The starting design is a 79-residue minibinder with three helices, set against an HTH hxlR-type domain-containing protein from Bacteroidota. All structures and binding effects described here are computed, not measured.

Target sequence: MYTRKIQEDPDCGIYLAMKVLGGKWKCCILDAISRGISRPSEIARYITEASTRVIEMQLAELLFYGMVEKCAEDVYPKRTEYKLTILGETLLPILSKIDQWGMEHAEVIKDRMSELQEDE

Starting design: SRARARAKARAYAELAAELAGGDPELAGLLMLVMYNAFLDELGLNDDDDDEEDDDGEYGVTKDEALDIFWQATKRVRNQ

In silico complex, binder last:
Amino acid sequence: MYTRKIQEDPDCGIYLAMKVLGGKWKCCILDAISRGISRPSEIARYITEASTRVIEMQLAELLFYGMVEKCAEDVYPKRTEYKLTILGETLLPILSKIDQWGMEHAEVIKDRMSELQEDE
Amino acid sequence: SRARARAKARAYAELAAELAGGDPELAGLLMLVMYNAFLDELGLNDDDDDEEDDDGEYGVTKDEALDIFWQATKRVRNQ
């Protein structure tokens, strides 16, 4: 593991949240699990645009930070399932607020993001 | 290049602050949203962002992108 010196404000909550939630599908994965969709392939189908491989990578990050945990089952065929931890559940109201705000302002946000990509 | 990544990070961070309208709680939430948009533009939100198809036009890792974006958010917050 290669570690560069990180900025000297490491206990800022936003920075820590960026480390945990950085990933295109992190929010969608947490939402899917909150709805009972717990297997990586099922989550990928629920999201429709994500490969199972990407979902598994982002689940591994969420697992590392303690937002989800694996369900240990002795059912054949053995299939990995995930559920939210107590800590992971605390994110749901925050994600709901972000989703609500984004839906209310979607046209403005999309227009402004397109301008960033067309700044040539 | 890192210079292009810094410019994009600044643009996304400034947009987050502008949309938040001075509300610090909303600004924090929007920084998270814009960070993910920034990662997506850099090609760092997919499972194959290494050296297979896209040599990393920006040439930064995900860890470097986090640092670059965090520096941009600090500049915006301190204005």
């Amino acid at each position: 593991m290669y570690t560069r010196k990180i900025q000297e404000d490491p206990d800022c909550g936003i920075y820590l949240a960026m480390k945990v939630l950085g990933g295109k599908w992190k929010c969608c994965i947490l939402d899917a699990i909150s709805r009972g969709i717990s297997r990586p392939s099922e989550i990928a189908r629920y999201i429709t645009e994500a490969s199972t491989r990407v979902i598994e990578m982002q689940l591994a990050e969420l697992l590392f930070y303690g937002m989800v945990e694996k369900c240990a089952e002795d059912v054949y065929p053995k299939r990995t399932e995930y559920k939210l931890t107590i800590l992971g559940e605390t994110l749901l109201p925050i994600l709901s607020k972000i989703d609500q705000w984004g839906m209310e302002h979607a046209e403005v946000i999309k227009d402004r993001m397109s301008e960033l990509q067309e700044d040539e | 290049s890192r210079a292009r990544a810094r410019a994009k990070a600044r643009a996304y961070a400034e947009l987050a602050a502008e949309l938040a309208g001075g509300d610090p709680e909303l600004a924090g939430l929007l920084m998270l949203v814009m960070y993910n948009a920034f990662l997506d533009e850099l090609g760092l939100n997919d499972d194959d962002d290494d050296e297979e198809d896209d040599d990393g036009e920006y040439g930064v890792t995900k860890d470097e992108a986090l640092d670059i974006f965090w520096q941009a958010t600090k500049r915006v917050r301190n204005q």

The binder's first helix lies along target Trp101, Arg112 and Leu116. Its second reaches from target Ile98 and Trp101 to the turn at Gly22 and Gly23, and its third covers target Ile14, Tyr15, Met18 and Lys19. Each variant makes its replacements in the baseline, the best design so far.

## Variant 1

Leu32, touching target Ala17 and Met18, changes to Val, and Leu66, against target Tyr15, Met18 and Lys19, to Phe. The pair yields a tighter predicted binder and becomes the baseline. Val32 meets target Ala17 and Leu21, while Phe66 keeps the same partners, perhaps covering them more fully with its ring.

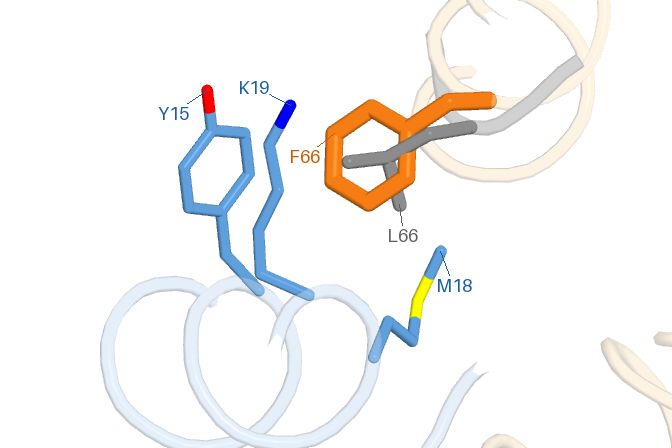
Leu66 to Phe beside target Tyr15, Met18 and Lys19, with the old side chain gray, the new orange and target residues blue. Throughout, dashed lines are the polar contacts of just the one model drawn; the text counts only contacts that most of the models share.

## Variant 2

Leu19, resting on target Trp101, becomes Lys, and Tyr35, over target Met18 and Gly22, becomes Phe. Following these replacements, predicted binding is greatly reduced, and no reliable complex emerges. A charge beside the tryptophan may be costly, as may the missing hydroxyl.

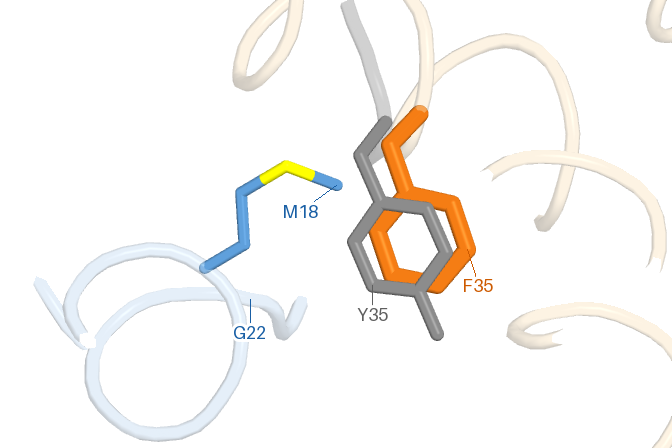
Tyr35 to Phe near target Met18 and Gly22.

## Variant 3

Tyr12, against target Leu116, changes to Gln, and Asp47, by target Val54, to Ala. Introduced into the baseline, they produce a large predicted loss in binding and leave the binder's placement uncertain. Glutamine is plausibly a poorer cover for leucine, though either replacement could be responsible.

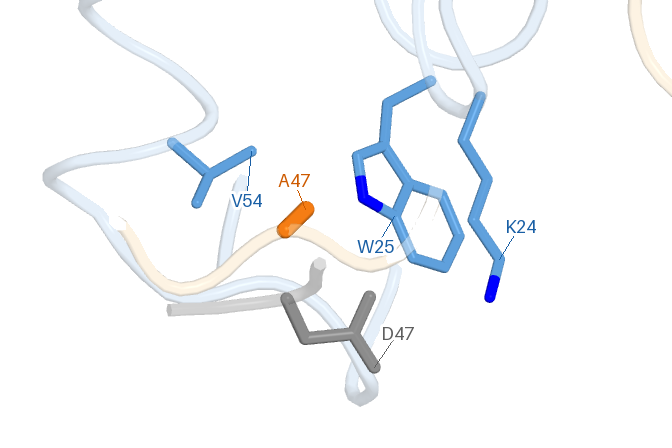
Asp47 to Ala with target Lys24, Trp25 and Val54.

## Variant 4

Glu18, salt-bridged to target Arg112, becomes Ala, and Tyr35, on target Met18 and Gly22, becomes Val. In the prediction, this seems to hurt binding, and no dependable arrangement is found. Alanine cannot pair with arginine, and valine lacks tyrosine's reach, so both may contribute.

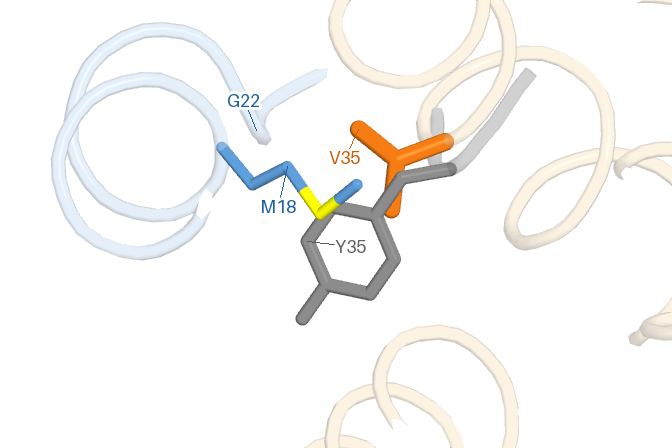
Tyr35 to Val near target Met18 and Gly22.

## Variant 5

Leu19, touching target Trp101, changes to Phe, and Trp70, against target Asp11, Ile14, Tyr15 and Met18, to Tyr. Applied to the baseline, these yield a tighter modelled binder and are carried forward. Phe19 spans target Trp101, Val108, Ile109 and Arg112, apparently filling a largely nonpolar hollow. Tyr70 gives up target Ile14, now met by binder Met31, but hydrogen-bonds to target Asp9 and the Asp11 backbone.

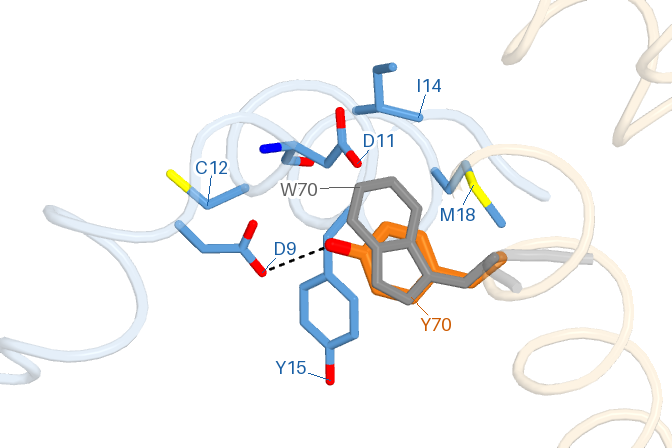
Trp70 to Tyr among target Asp9, Asp11, Ile14, Tyr15 and Met18.

## Variant 6

Leu15, against target Arg112, becomes Val; Leu30, against target Trp101, becomes Ala; and Glu52, without a lasting partner, becomes Trp. Predicted binding falls sharply, with no trustworthy placement. Shortening both leucines probably leaves gaps, although the new loop tryptophan could also interfere.

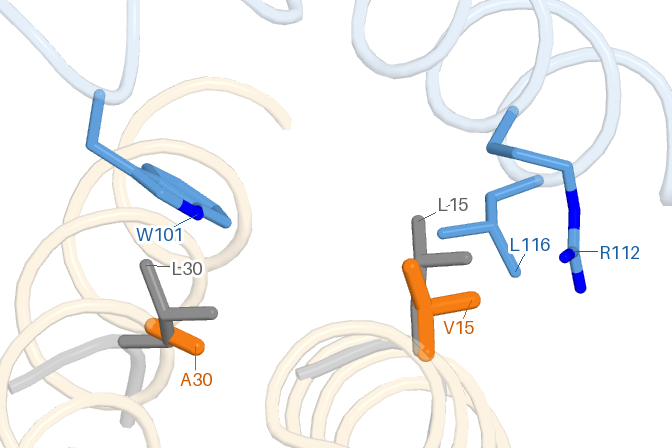
Leu15 to Val and Leu30 to Ala near target Trp101, Arg112 and Leu116.

## Variant 7

Asp47, which touches target Ala50 and Val54 and hydrogen-bonds to Ser51, changes to Tyr. Lys62, grazing target Gly23, becomes Arg, and Thr73, grazing target Ile14, becomes Val. Together they produce a predicted gain in binding and form the new baseline.

Tyr47 lies against target Met57, Arg62 hydrogen-bonds to the target's Gly22 backbone, and Val73 settles against Ile14. Binder Asn45 also gains backbone hydrogen bonds at target Gly23 and Lys24. Better anchoring of this turn and added nonpolar contact may both help.

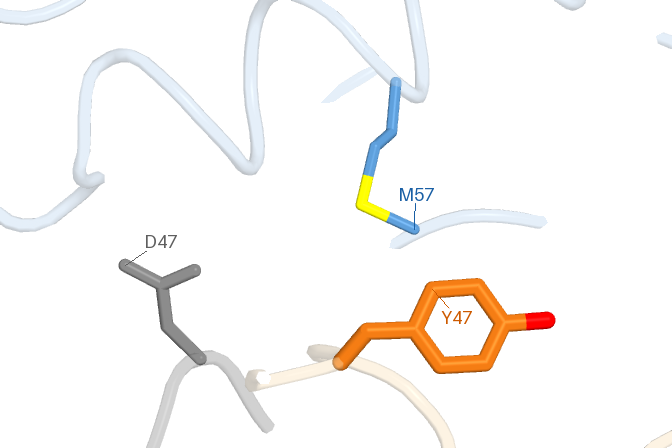
Asp47 to Tyr beside target Met57, with the old binder overlaid on the new pose.

## Variant 8

Lys8, hydrogen-bonded to the target's Leu116 backbone, becomes Glu; Tyr35, over target Met18 and Gly22, becomes Ile; and Arg77, paired with target Asp11, becomes Asp. The combination seems to hurt predicted binding severely, and the complex cannot be placed reliably. Both charge reversals put acids near acidic parts of the target. Tyr35 has also been replaced in three losing variants, though never alone.

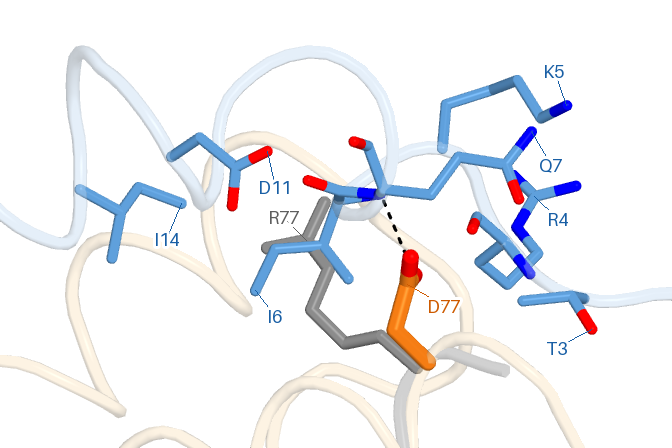
Arg77 to Asp near target Arg4, Lys5, Asp11 and Ile14.

## Variant 9

Glu41, which only brushes target Gln117, changes to His, and Gly56, with no consistent partner, to Asn. These yield a tighter predicted binder, which becomes the baseline. Neither new residue holds a steady contact, although binder Asp49 now meets target Met57. The contacts do not clearly explain the gain.

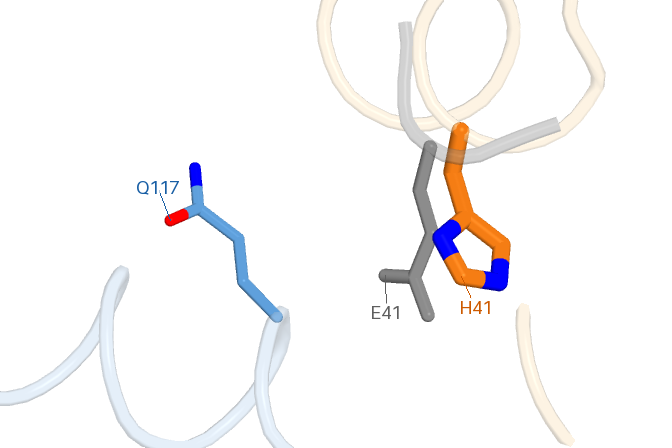
Glu41 to His near target Gln117.

## Variant 10

Glu25, marginally touching target Lys97, becomes Asn, and Leu30, on target Trp101, becomes Val. Following these replacements, predicted binding is reduced. Asn25 has no regular partner, Val30 still reaches the tryptophan, and binder Val33 shifts from target Ile98 to Trp101. Altered packing or the lost charge may be responsible.

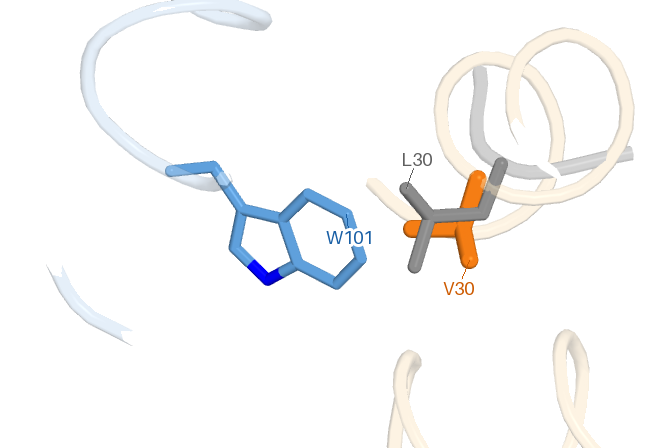
Leu30 to Val against target Trp101.

## Variant 11

Asp48, against target Met57, changes to Ser, and Arg62, bonded to the target's Gly22 backbone and Glu61 side chain, to Asn. Introduced into the baseline, they produce a predicted loss in binding. Ser48 only skims target Val54, Asn62 loses both links, and binder Asn45 gives up backbone hydrogen bonds at the turn. Asparagine is probably too short, and it has no charge to pair with glutamate.

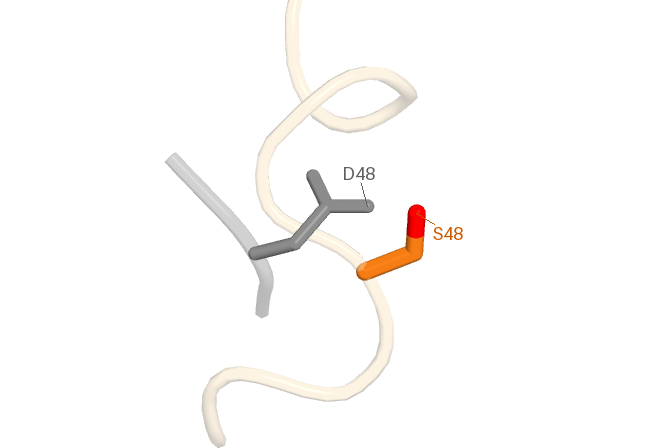
Asp48 to Ser, with the old binder overlaid on the new pose and no target residue close enough to draw.

## Variant 12

Leu15, on target Arg112, becomes Tyr; Leu30, on target Trp101, becomes Phe; and Arg77, on target Ile14, becomes Lys. The set appears to hurt predicted binding badly. All three keep their partners and Tyr15 adds target Leu116, but binder Phe19 loses Arg112. The larger rings may crowd this region, a reminder that an added contact need not improve the fit.

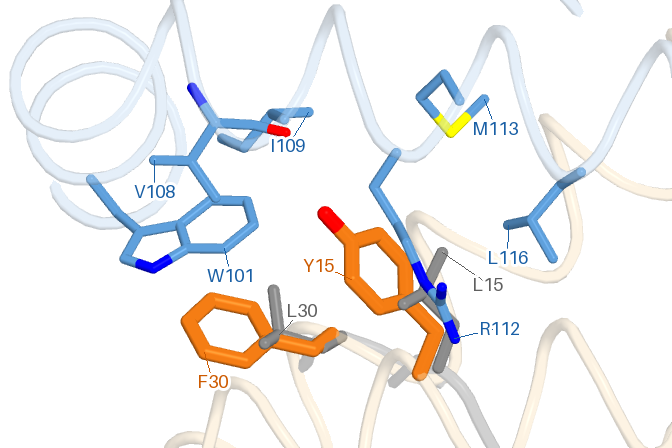
Leu15 to Tyr and Leu30 to Phe among target Trp101, Ile109, Arg112 and Leu116.

## Variant 13

Ala37, just reaching target Met113, changes to Leu, and Phe66, across target Tyr15, Met18 and Lys19, to Gln. These yield a much looser predicted binder. Leu37 engages Met113, but Gln66 trades the ring's packing for a hydrogen bond to Lys19, probably a poor exchange. Binder Arg62 also approaches the like charge of target Lys26.

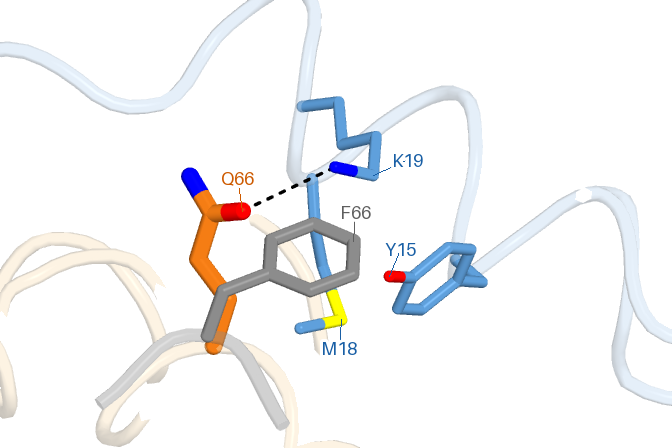
Phe66 to Gln beside target Tyr15, Met18 and Lys19.

## Variant 14

Asp40, lightly touching target Lys24, becomes Glu; Asp49, on target Met57, becomes Leu; and Phe66, on target Tyr15, Met18 and Lys19, becomes Val. Modelled binding is strongly reduced. Glu40 remains marginal, Leu49 only grazes target Arg53, and binder Arg62 again nears target Lys26. Val66 misses Met18, suggesting that this position needs bulk as well as nonpolar character.

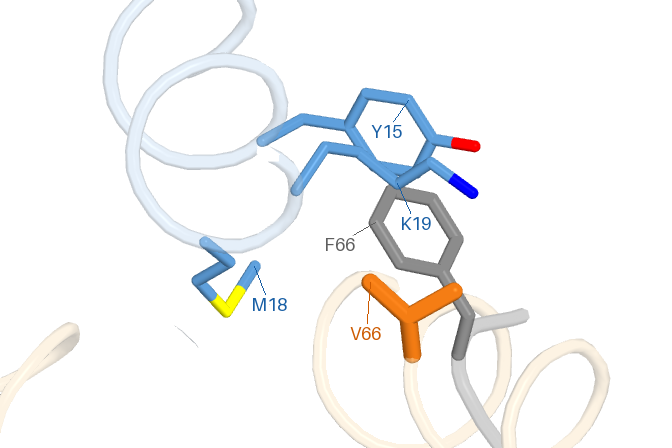
Phe66 to Val beside target Tyr15, Met18 and Lys19.

## Variant 15

Met34, against target Met113, changes to Val, and Phe69, against target Met18, to Ile. In the baseline, they produce a large predicted loss in binding. Val34 has no steady partner, Ile69 scarcely reaches Met18, and binder Val73 leaves target Ile14. Both branched side chains seem too short for their methionines.

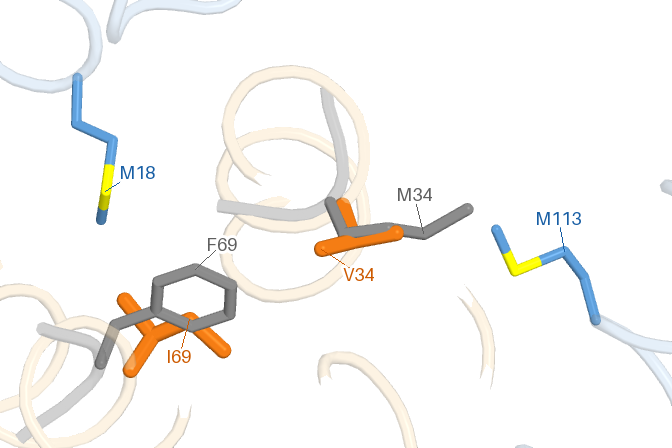
Phe69 to Ile and Met34 to Val near target Met18 and Met113.

## Variant 16

Val32, touching target Ala17 and Leu21, returns to Leu, and Arg62, bonded to target Gly22 and Glu61, returns to Lys. The reversions appear very damaging to predicted binding. Leu32 adds target Met18, while Lys62 loses both bonds despite keeping its charge. Arginine's longer, multi-donor side chain may matter, though crowding by leucine is also possible.

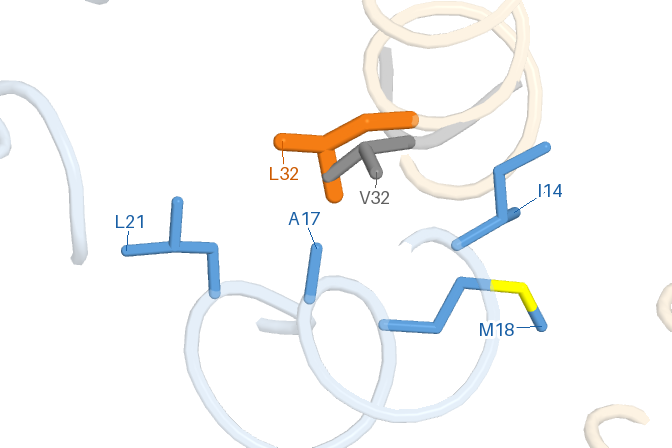
Val32 to Leu among target Ile14, Ala17, Met18 and Leu21.

## The resulting design

The best design is variant 9, predicted to bind far better than the start, with a confidently modelled interface. It carries Leu19 to Phe, Leu32 to Val, Glu41 to His, Asp47 to Tyr, Gly56 to Asn, Lys62 to Arg, Leu66 to Phe, Trp70 to Tyr and Thr73 to Val.

Final sequence: SRARARAKARAYAELAAEFAGGDPELAGLLMVVMYNAFLDHLGLNDYDDDEEDDDNEYGVTRDEAFDIFYQAVKRVRNQ

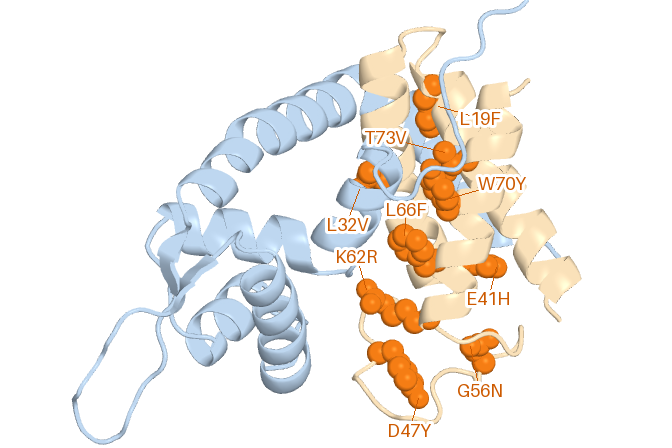
The final complex, with the target pale blue, the binder pale orange and side chains differing from the start as orange spheres.

Because replacements always came in groups, individual preferences remain inferences. The predictions favor close coverage of two largely nonpolar target surfaces. Around target Ile14, Tyr15, Met18 and Leu21, they favor aromatic binder residues Tyr35, Phe66, Phe69 and Tyr70, with compact valines at 32 and 73. From target Trp101 to Leu116, they favor the binder's Phe19, Tyr12, Met34 and leucines at 15 and 30, where both smaller and larger substitutes accompanied losses.

Polar contacts secure these surfaces in the models: binder Asn36, Asn45 and Arg62 bond to the backbone of the target's Leu21 to Lys24 turn, while binder Arg62, Glu18 and Lys8 pair with target Glu61, Arg112 and Asp119, respectively. The predictions argue against charge at binder position 19, small or polar residues at 66, replacing Tyr35, shortening Arg62, and acids at 8 and 77.